# Side-chain recognition between a nanobody and RsfS

The target was ribosomal silencing factor RsfS from the Bacteroidota/Chlorobiota group, and the binder was a nanobody (VHH) of 124 residues.

Target sequence: MPSTPKPLSQPRTRKRATSTPAHALAAQAVDAVLDKKAVDVVVMDMRDVSGVADFFVICTGESDRQIKAVAEAVREQVREASGELPWHTEGLDHLQWVLLDYVDVVVHVFEAEKRAFYDLERLWGDAPSEPVPEGGRAADIALLRRASAAETAG

Starting nanobody sequence: QVQLVESGGGLVQAGGSLRLSCAASGRTLFIAAIGWFRRAPGKEREFVATILWPNGSAFYTDSVKGRFTISRDHAKNTVSLQMNSLRPEDTAVYYCAAVFTGNDPRRESEYGYWGQGTRVTVSA

Folding the sequences together gives this model.
Amino acid sequence: MPSTPKPLSQPRTRKRATSTPAHALAAQAVDAVLDKKAVDVVVMDMRDVSGVADFFVICTGESDRQIKAVAEAVREQVREASGELPWHTEGLDHLQWVLLDYVDVVVHVFEAEKRAFYDLERLWGDAPSEPVPEGGRAADIALLRRASAAETAG
Amino acid sequence: QVQLVESGGGLVQAGGSLRLSCAASGRTLFIAAIGWFRRAPGKEREFVATILWPNGSAFYTDSVKGRFTISRDHAKNTVSLQMNSLRPEDTAVYYCAAVFTGNDPRRESEYGYWGQGTRVTVSA
Repeated sequence: MPSTPKPLSQPRTRKRATSTPAHALAAQAVDAVLDKKAVDVVVMDMRDVSGVADFFVICTGESDRQIKAVAEAVREQVREASGELPWHTEGLDHLQWVLLDYVDVVVHVFEAEKRAFYDLERLWGDAPSEPVPEGGRAADIALLRRASAAETAG
Repeated sequence: QVQLVESGGGLVQAGGSLRLSCAASGRTLFIAAIGWFRRAPGKEREFVATILWPNGSAFYTDSVKGRFTISRDHAKNTVSLQMNSLRPEDTAVYYCAAVFTGNDPRRESEYGYWGQGTRVTVSA
């Protein structure tokens, strides 16, 4: 895990090295949004349809206050669990579509009408997707289960 | 950071057609819409058309409805403006622009990233 300050420029031939596997990072984000009662939580596996992210976590908040609380919970709990910070955050000024970009994982927190208006899931309709079941947690999401390297080497 | 590059401008006679293209590069996950604006000689820049990046819904100013079609190519990260039945009053520099999440895609002031423009001249 790099502990040095970020360089002013980075080589174009390398992805950012992450110290946290993408499925673990997505799981942390899922549990964080659920802690703040986000609804309609969906995980999308972007690995085979996008060159820019491994997973999307998409959810809905029912008020500006809840959307802010959800976004803040993701940031805080992911930082506490793995030391990861978003590379970029967008939408906090309006709380209609907040985006937290962790490079390998992108978290989308929508107001309900904007989620329907932009229909992000339609653009990526070929990506496998899995809703969090009622009463569930990240552990219930098959798309986020890490294949054991020890088991495959077995 | 997003970069936008327009192409496809040129000289065409009234009644003719042109297809403008806007190539987007960089990390495009933040884009809510990519649109086209134009500035005719002596006039202020005005909205022409925009397309929602996530779902492909399109919006047009009234004077171009039925003549212009905006489309996107997700695989190429491009937006195109097919301009048919061109008129001399369509003569302008056309700018591609992008707006990020949470902003109104029909309002010019909310677009944060702009191309350099491509000139379209429609001769009588």

The site on RsfS combined strand residues, including F56, W87, E90, W97, L99 and D101, with neighbouring loops and the helical residues F117, Y118, L120 and R122. Numbering is sequential along each chain and follows no antibody scheme.

All structures and binding effects were computed rather than measured, and may be mistaken. Each step was compared with the incumbent, the best design up to that point, and all mutations were in the nanobody.

## Step 1: R27S

Under R27S, predicted affinity for the target went down. The CDR1 arginine had formed a salt bridge with target D101, lain against W87 and hydrogen-bonded to the backbone of V52 and V103. Serine has neither that reach nor that charge, and the variant could not be placed reliably on RsfS. R27 stayed.

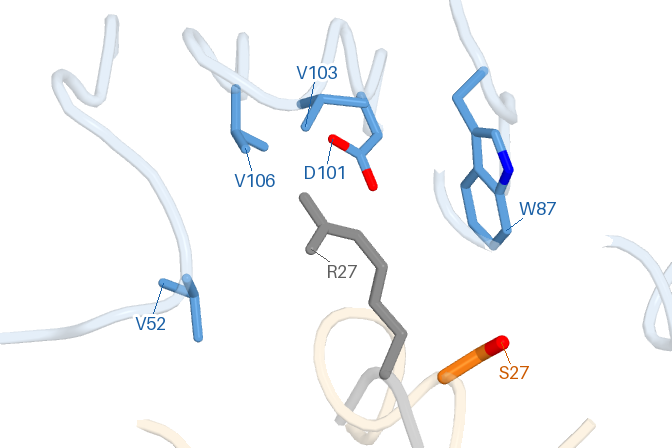
R27S, with the old side chain in gray, the new one in orange, and target V52, W87, D101 and V103 in blue. Dashes in these pictures mark polar contacts in a single prediction; the text counts only contacts that most of the models share.

## Step 2: F100S

Modelled binding improved after F100S. The CDR3 phenylalanine had rested against target E90, whereas serine both touched it and formed a hydrogen bond. A small side chain probably suited this carboxylate better than a bulky ring. Binder F30 also traded contact with target D101 for E90, and binder R106 came near the like-charged target K114. This variant became the incumbent.

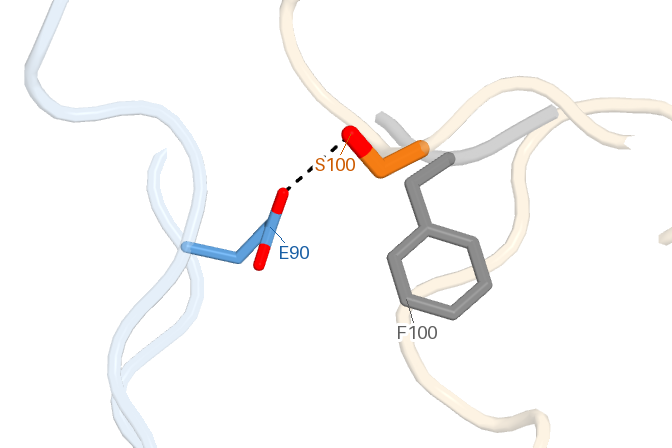
F100S beside target E90.

## Step 3: G102F

The thing to know about G102F is that it greatly weakened the predicted interaction. The CDR3 glycine had only grazed target G91, H94, Q96 and W97. With phenylalanine, no dependable binding arrangement emerged, suggesting that the loop had little room for a ring or needed glycine's backbone freedom. The mutation was dropped.

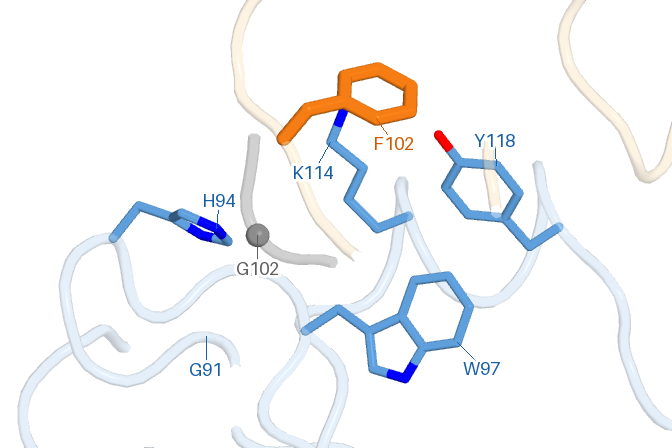
G102F with target G91, H94, W97, K114 and Y118.

## Step 4: T101V

Computed affinity after T101V was essentially unchanged. Threonine in CDR3 had touched target W97, while valine, with a methyl replacing the hydroxyl, also reached E90 and L99. Binder L29 gained contact with target V106, but binder N103 lost its hydrogen bond to target H94. These changes may have cancelled out, and T101 was retained.

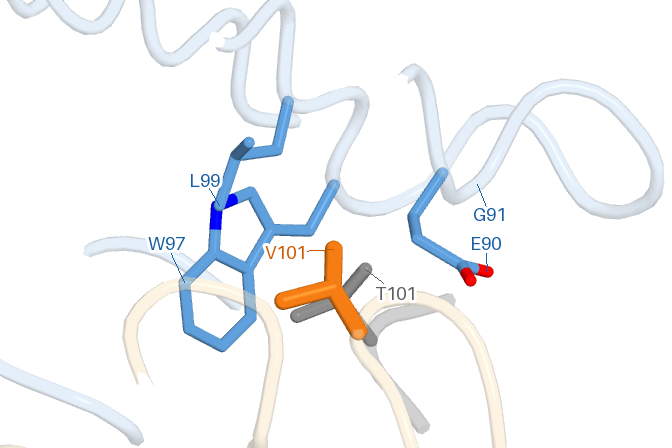
T101V among target E90, G91, W97 and L99.

## Step 5: G26M

Under G26M, predicted affinity fell. Neither residue made a persistent target contact from this CDR1 position, so the contacts did not explain the loss. Glycine may have allowed a favorable loop shape beside binder R27, and it was kept.

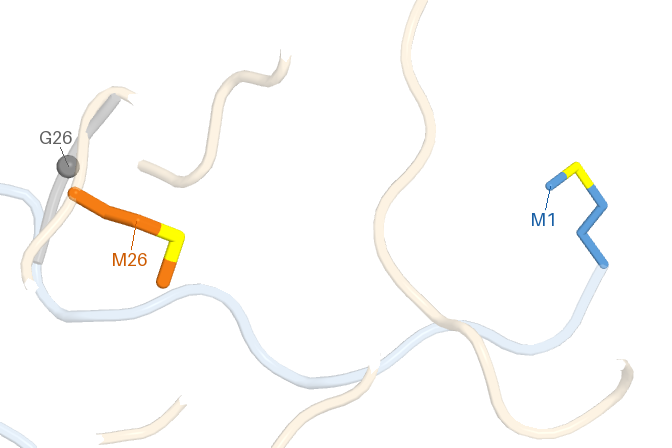
G26M with target M1.

## Step 6: L29V

Binding was predicted to improve after L29V. Leucine in CDR1 had lain against target V52 and F56; valine kept those partners and added V106. Its compact, branched shape apparently fitted this hydrophobic patch better, although binder N103 lost its hydrogen bond to target H94. L29V joined F100S in the incumbent.

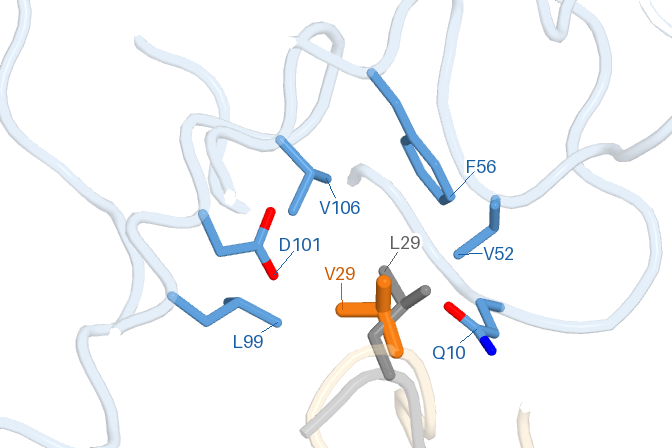
L29V with target residues including V52, F56 and V106.

## Step 7: R27Y

R27Y sharply weakened the modelled interaction. Tyrosine touched target R12, W87 and H88 and hydrogen-bonded to D101, but gave up arginine's salt bridge and its bonds to the target backbone. The nanobody shifted, separating its V29 from target F56 and rearranging the CDR3 hydrogen bonds. As with serine, a neutral side chain seemed a poor substitute for the guanidinium group. R27 stayed.

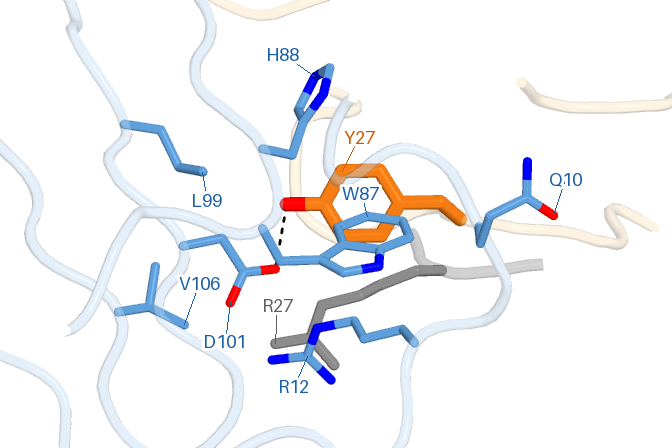
R27Y with target residues including R12, W87, H88 and D101.

## Step 8: R106F

Expected affinity after R106F was higher. The CDR3 arginine had lacked a stable partner, whereas phenylalanine settled against target F117. Aromatic packing was the likely benefit, perhaps helped by removing a positive charge near target K114. R106F was carried forward.

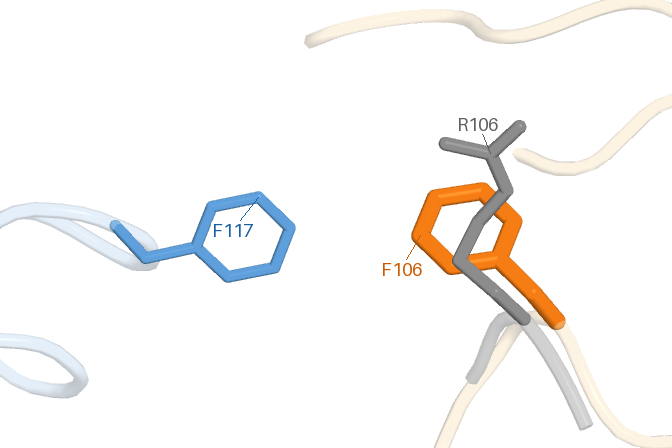
R106F beside target F117.

## Step 9: F30S

Under F30S, predicted affinity held steady. The CDR1 ring had covered target H88, E90 and L99, while serine kept only L99, and binder S100 lost its hydrogen bond to target E90. The ring apparently contributed less than its contacts suggested. With no clear gain, the incumbent kept F30.

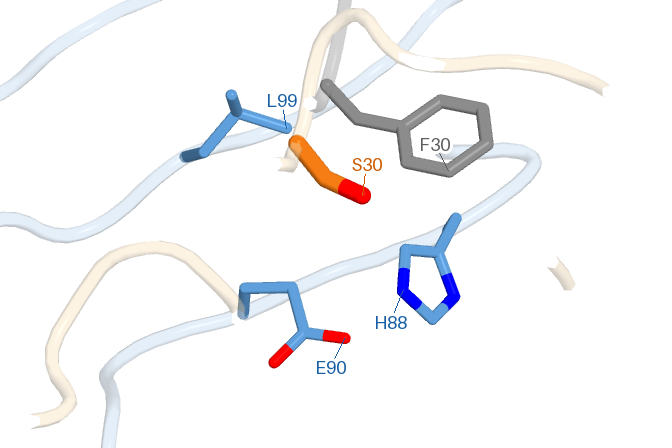
F30S with target H88, E90 and L99.

## Step 10: G102V

Computed binding deteriorated after G102V. Where glycine had brushed target H94, Q96 and W97, valine met E90 and the nanobody moved. Binder F30 reached target D101 and binder S57 bonded to target R122, but binder F59 left target F117 and binder S100 lost its bond to target E90. Even a modest side chain seemed to disturb the fit, so G102 remained.

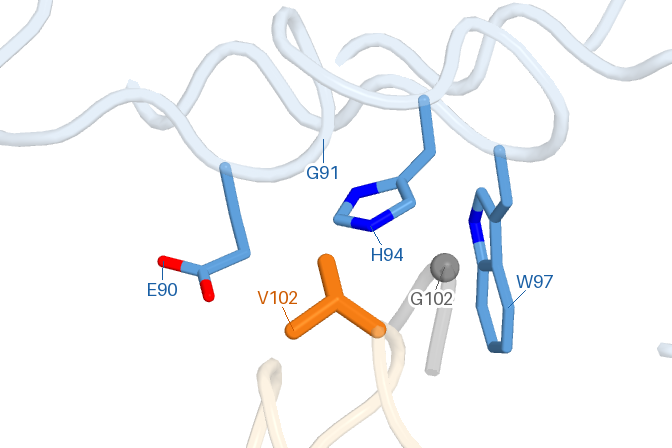
G102V with target E90, G91, H94 and W97.

## Step 11: T101V

On an incumbent now carrying L29V and R106F, T101V left the predicted interaction about as strong as before. Valine again extended contact from target W97 to E90 and L99, and both S57 and the N55 backbone of the binder gained hydrogen bonds to target R122. The added contacts brought no clear advantage, and the mutation was set aside.

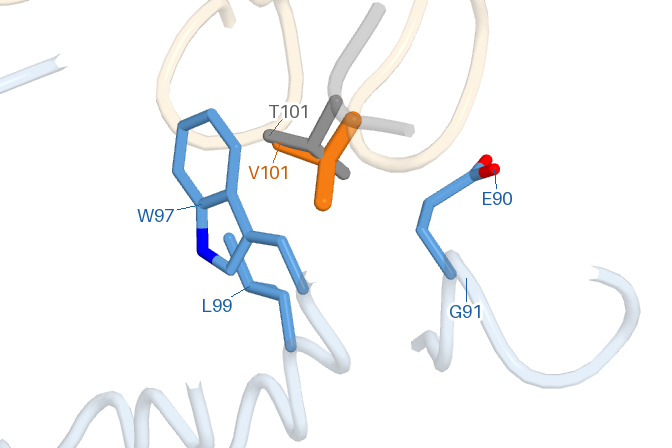
T101V with target E90, G91, W97 and L99.

## Step 12: V29N, W53V and G102Y

Predicted affinity after V29N, W53V and G102Y together was greatly reduced, and no trustworthy placement was found. V29N put a polar amide where valine had met target V52, F56 and V106. W53V removed a CDR2 ring that had skimmed target L123, and G102Y added bulk in CDR3. The earlier results at position 102 made tyrosine a plausible cause, but the effects could not be separated. All three were discarded.

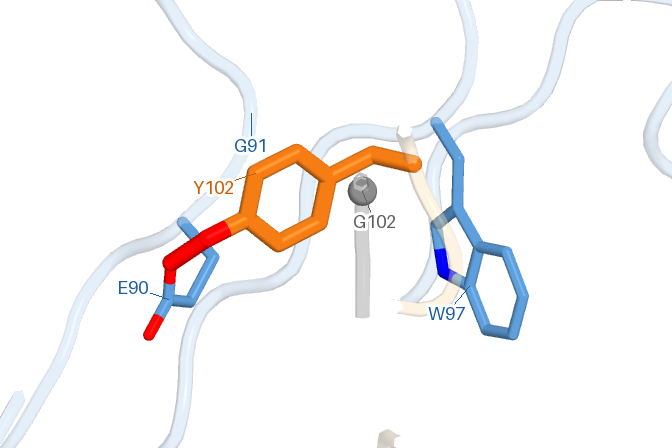
G102Y with target E90, G91 and W97.

## Step 13: L52F

Under L52F, modelled affinity dropped steeply. Both side chains at this CDR2 position lay against target F117 and Y118, but with phenylalanine, binder N55 lost its packing on target Y118 and its bond to that residue's backbone. The larger ring may have crowded its neighbour out of position. L52 was retained.

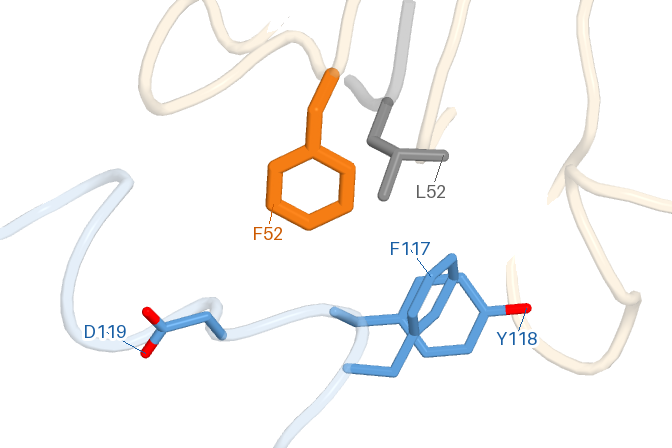
L52F with target F117, Y118 and D119.

## Step 14: N55F

Predicted binding deteriorated severely after N55F. The CDR2 asparagine had hydrogen-bonded to the backbone of target F117 and Y118 while resting against Y118. Phenylalanine, whose ring cannot make those bonds, touched target R122 instead. Together with the previous step, this pointed to the amide as an anchor, and N55 stayed.

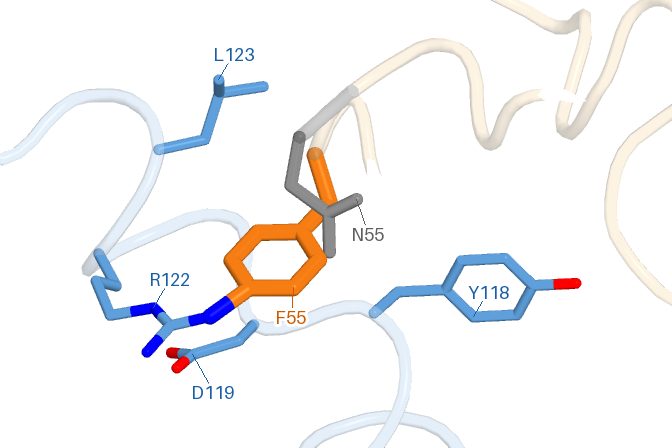
N55F, with the old binder laid onto the new pose, beside target Y118, D119, R122 and L123.

## Step 15: F30S, S100A and T101V

Together, F30S, S100A and T101V strengthened the predicted interaction. Binder S30 only brushed target H88, E90 and L99, where the ring had packed. Binder A100 touched target E90 without serine's hydrogen bond, and binder V101 spread from target W97 to E90 and L99.

F30S and T101V had each been about neutral alone, and S100A was never isolated, so no single mutation earned the credit. All three faced the same strand surface and may have repacked it jointly. They were kept.

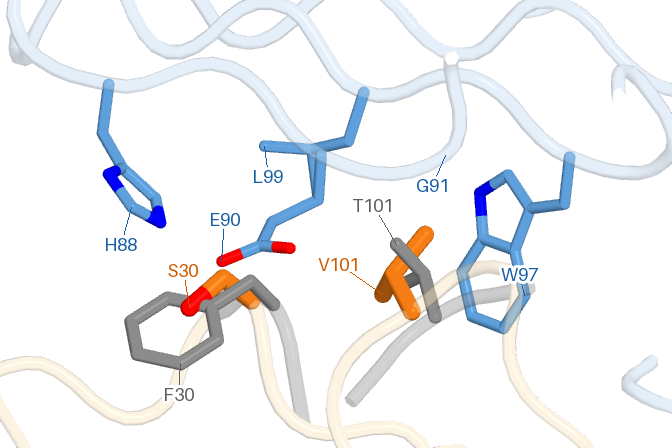
T101V and F30S with target H88, E90, G91, W97 and L99.

## The resulting design

The best design carried L29V, F30S, F100A, T101V and R106F. It was predicted to bind far better than the starting nanobody, and its interface was modelled with confidence.

Final nanobody sequence: QVQLVESGGGLVQAGGSLRLSCAASGRTVSIAAIGWFRRAPGKEREFVATILWPNGSAFYTDSVKGRFTISRDHAKNTVSLQMNSLRPEDTAVYYCAAVAVGNDPFRESEYGYWGQGTRVTVSA

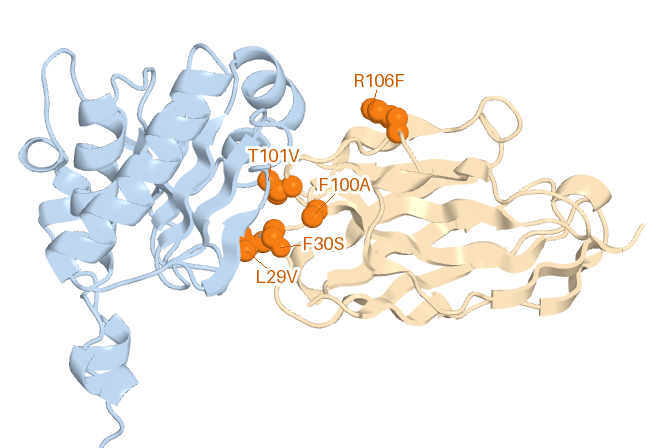
The whole final complex, with the target in pale blue, the binder in pale orange, and side chains that differ from the start as orange spheres.

## What RsfS wants from a binder

The predictions favored polar anchors in CDR1 and CDR2. Arginine at binder position 27 paired with target D101 and bonded to the backbone of V52 and V103, while asparagine at binder position 55 bonded to the backbone of target F117 and Y118.

Around these anchors, they favored hydrophobic side chains of matched size: binder V29 against target V52, F56 and V106, binder L52 against target F117 and Y118, and binder F106 against target F117. Facing target E90, a small residue at binder position 100 was preferred to phenylalanine, and a hydrogen bond appeared dispensable. The best combination there was alanine, with serine at 30 and valine at 101.

The predictions argued against replacing either anchor, enlarging binder L52 to an aromatic ring, or adding bulk at binder G26 and G102. Those glycines made little or no target contact, yet every variant that replaced one was expected to bind less well.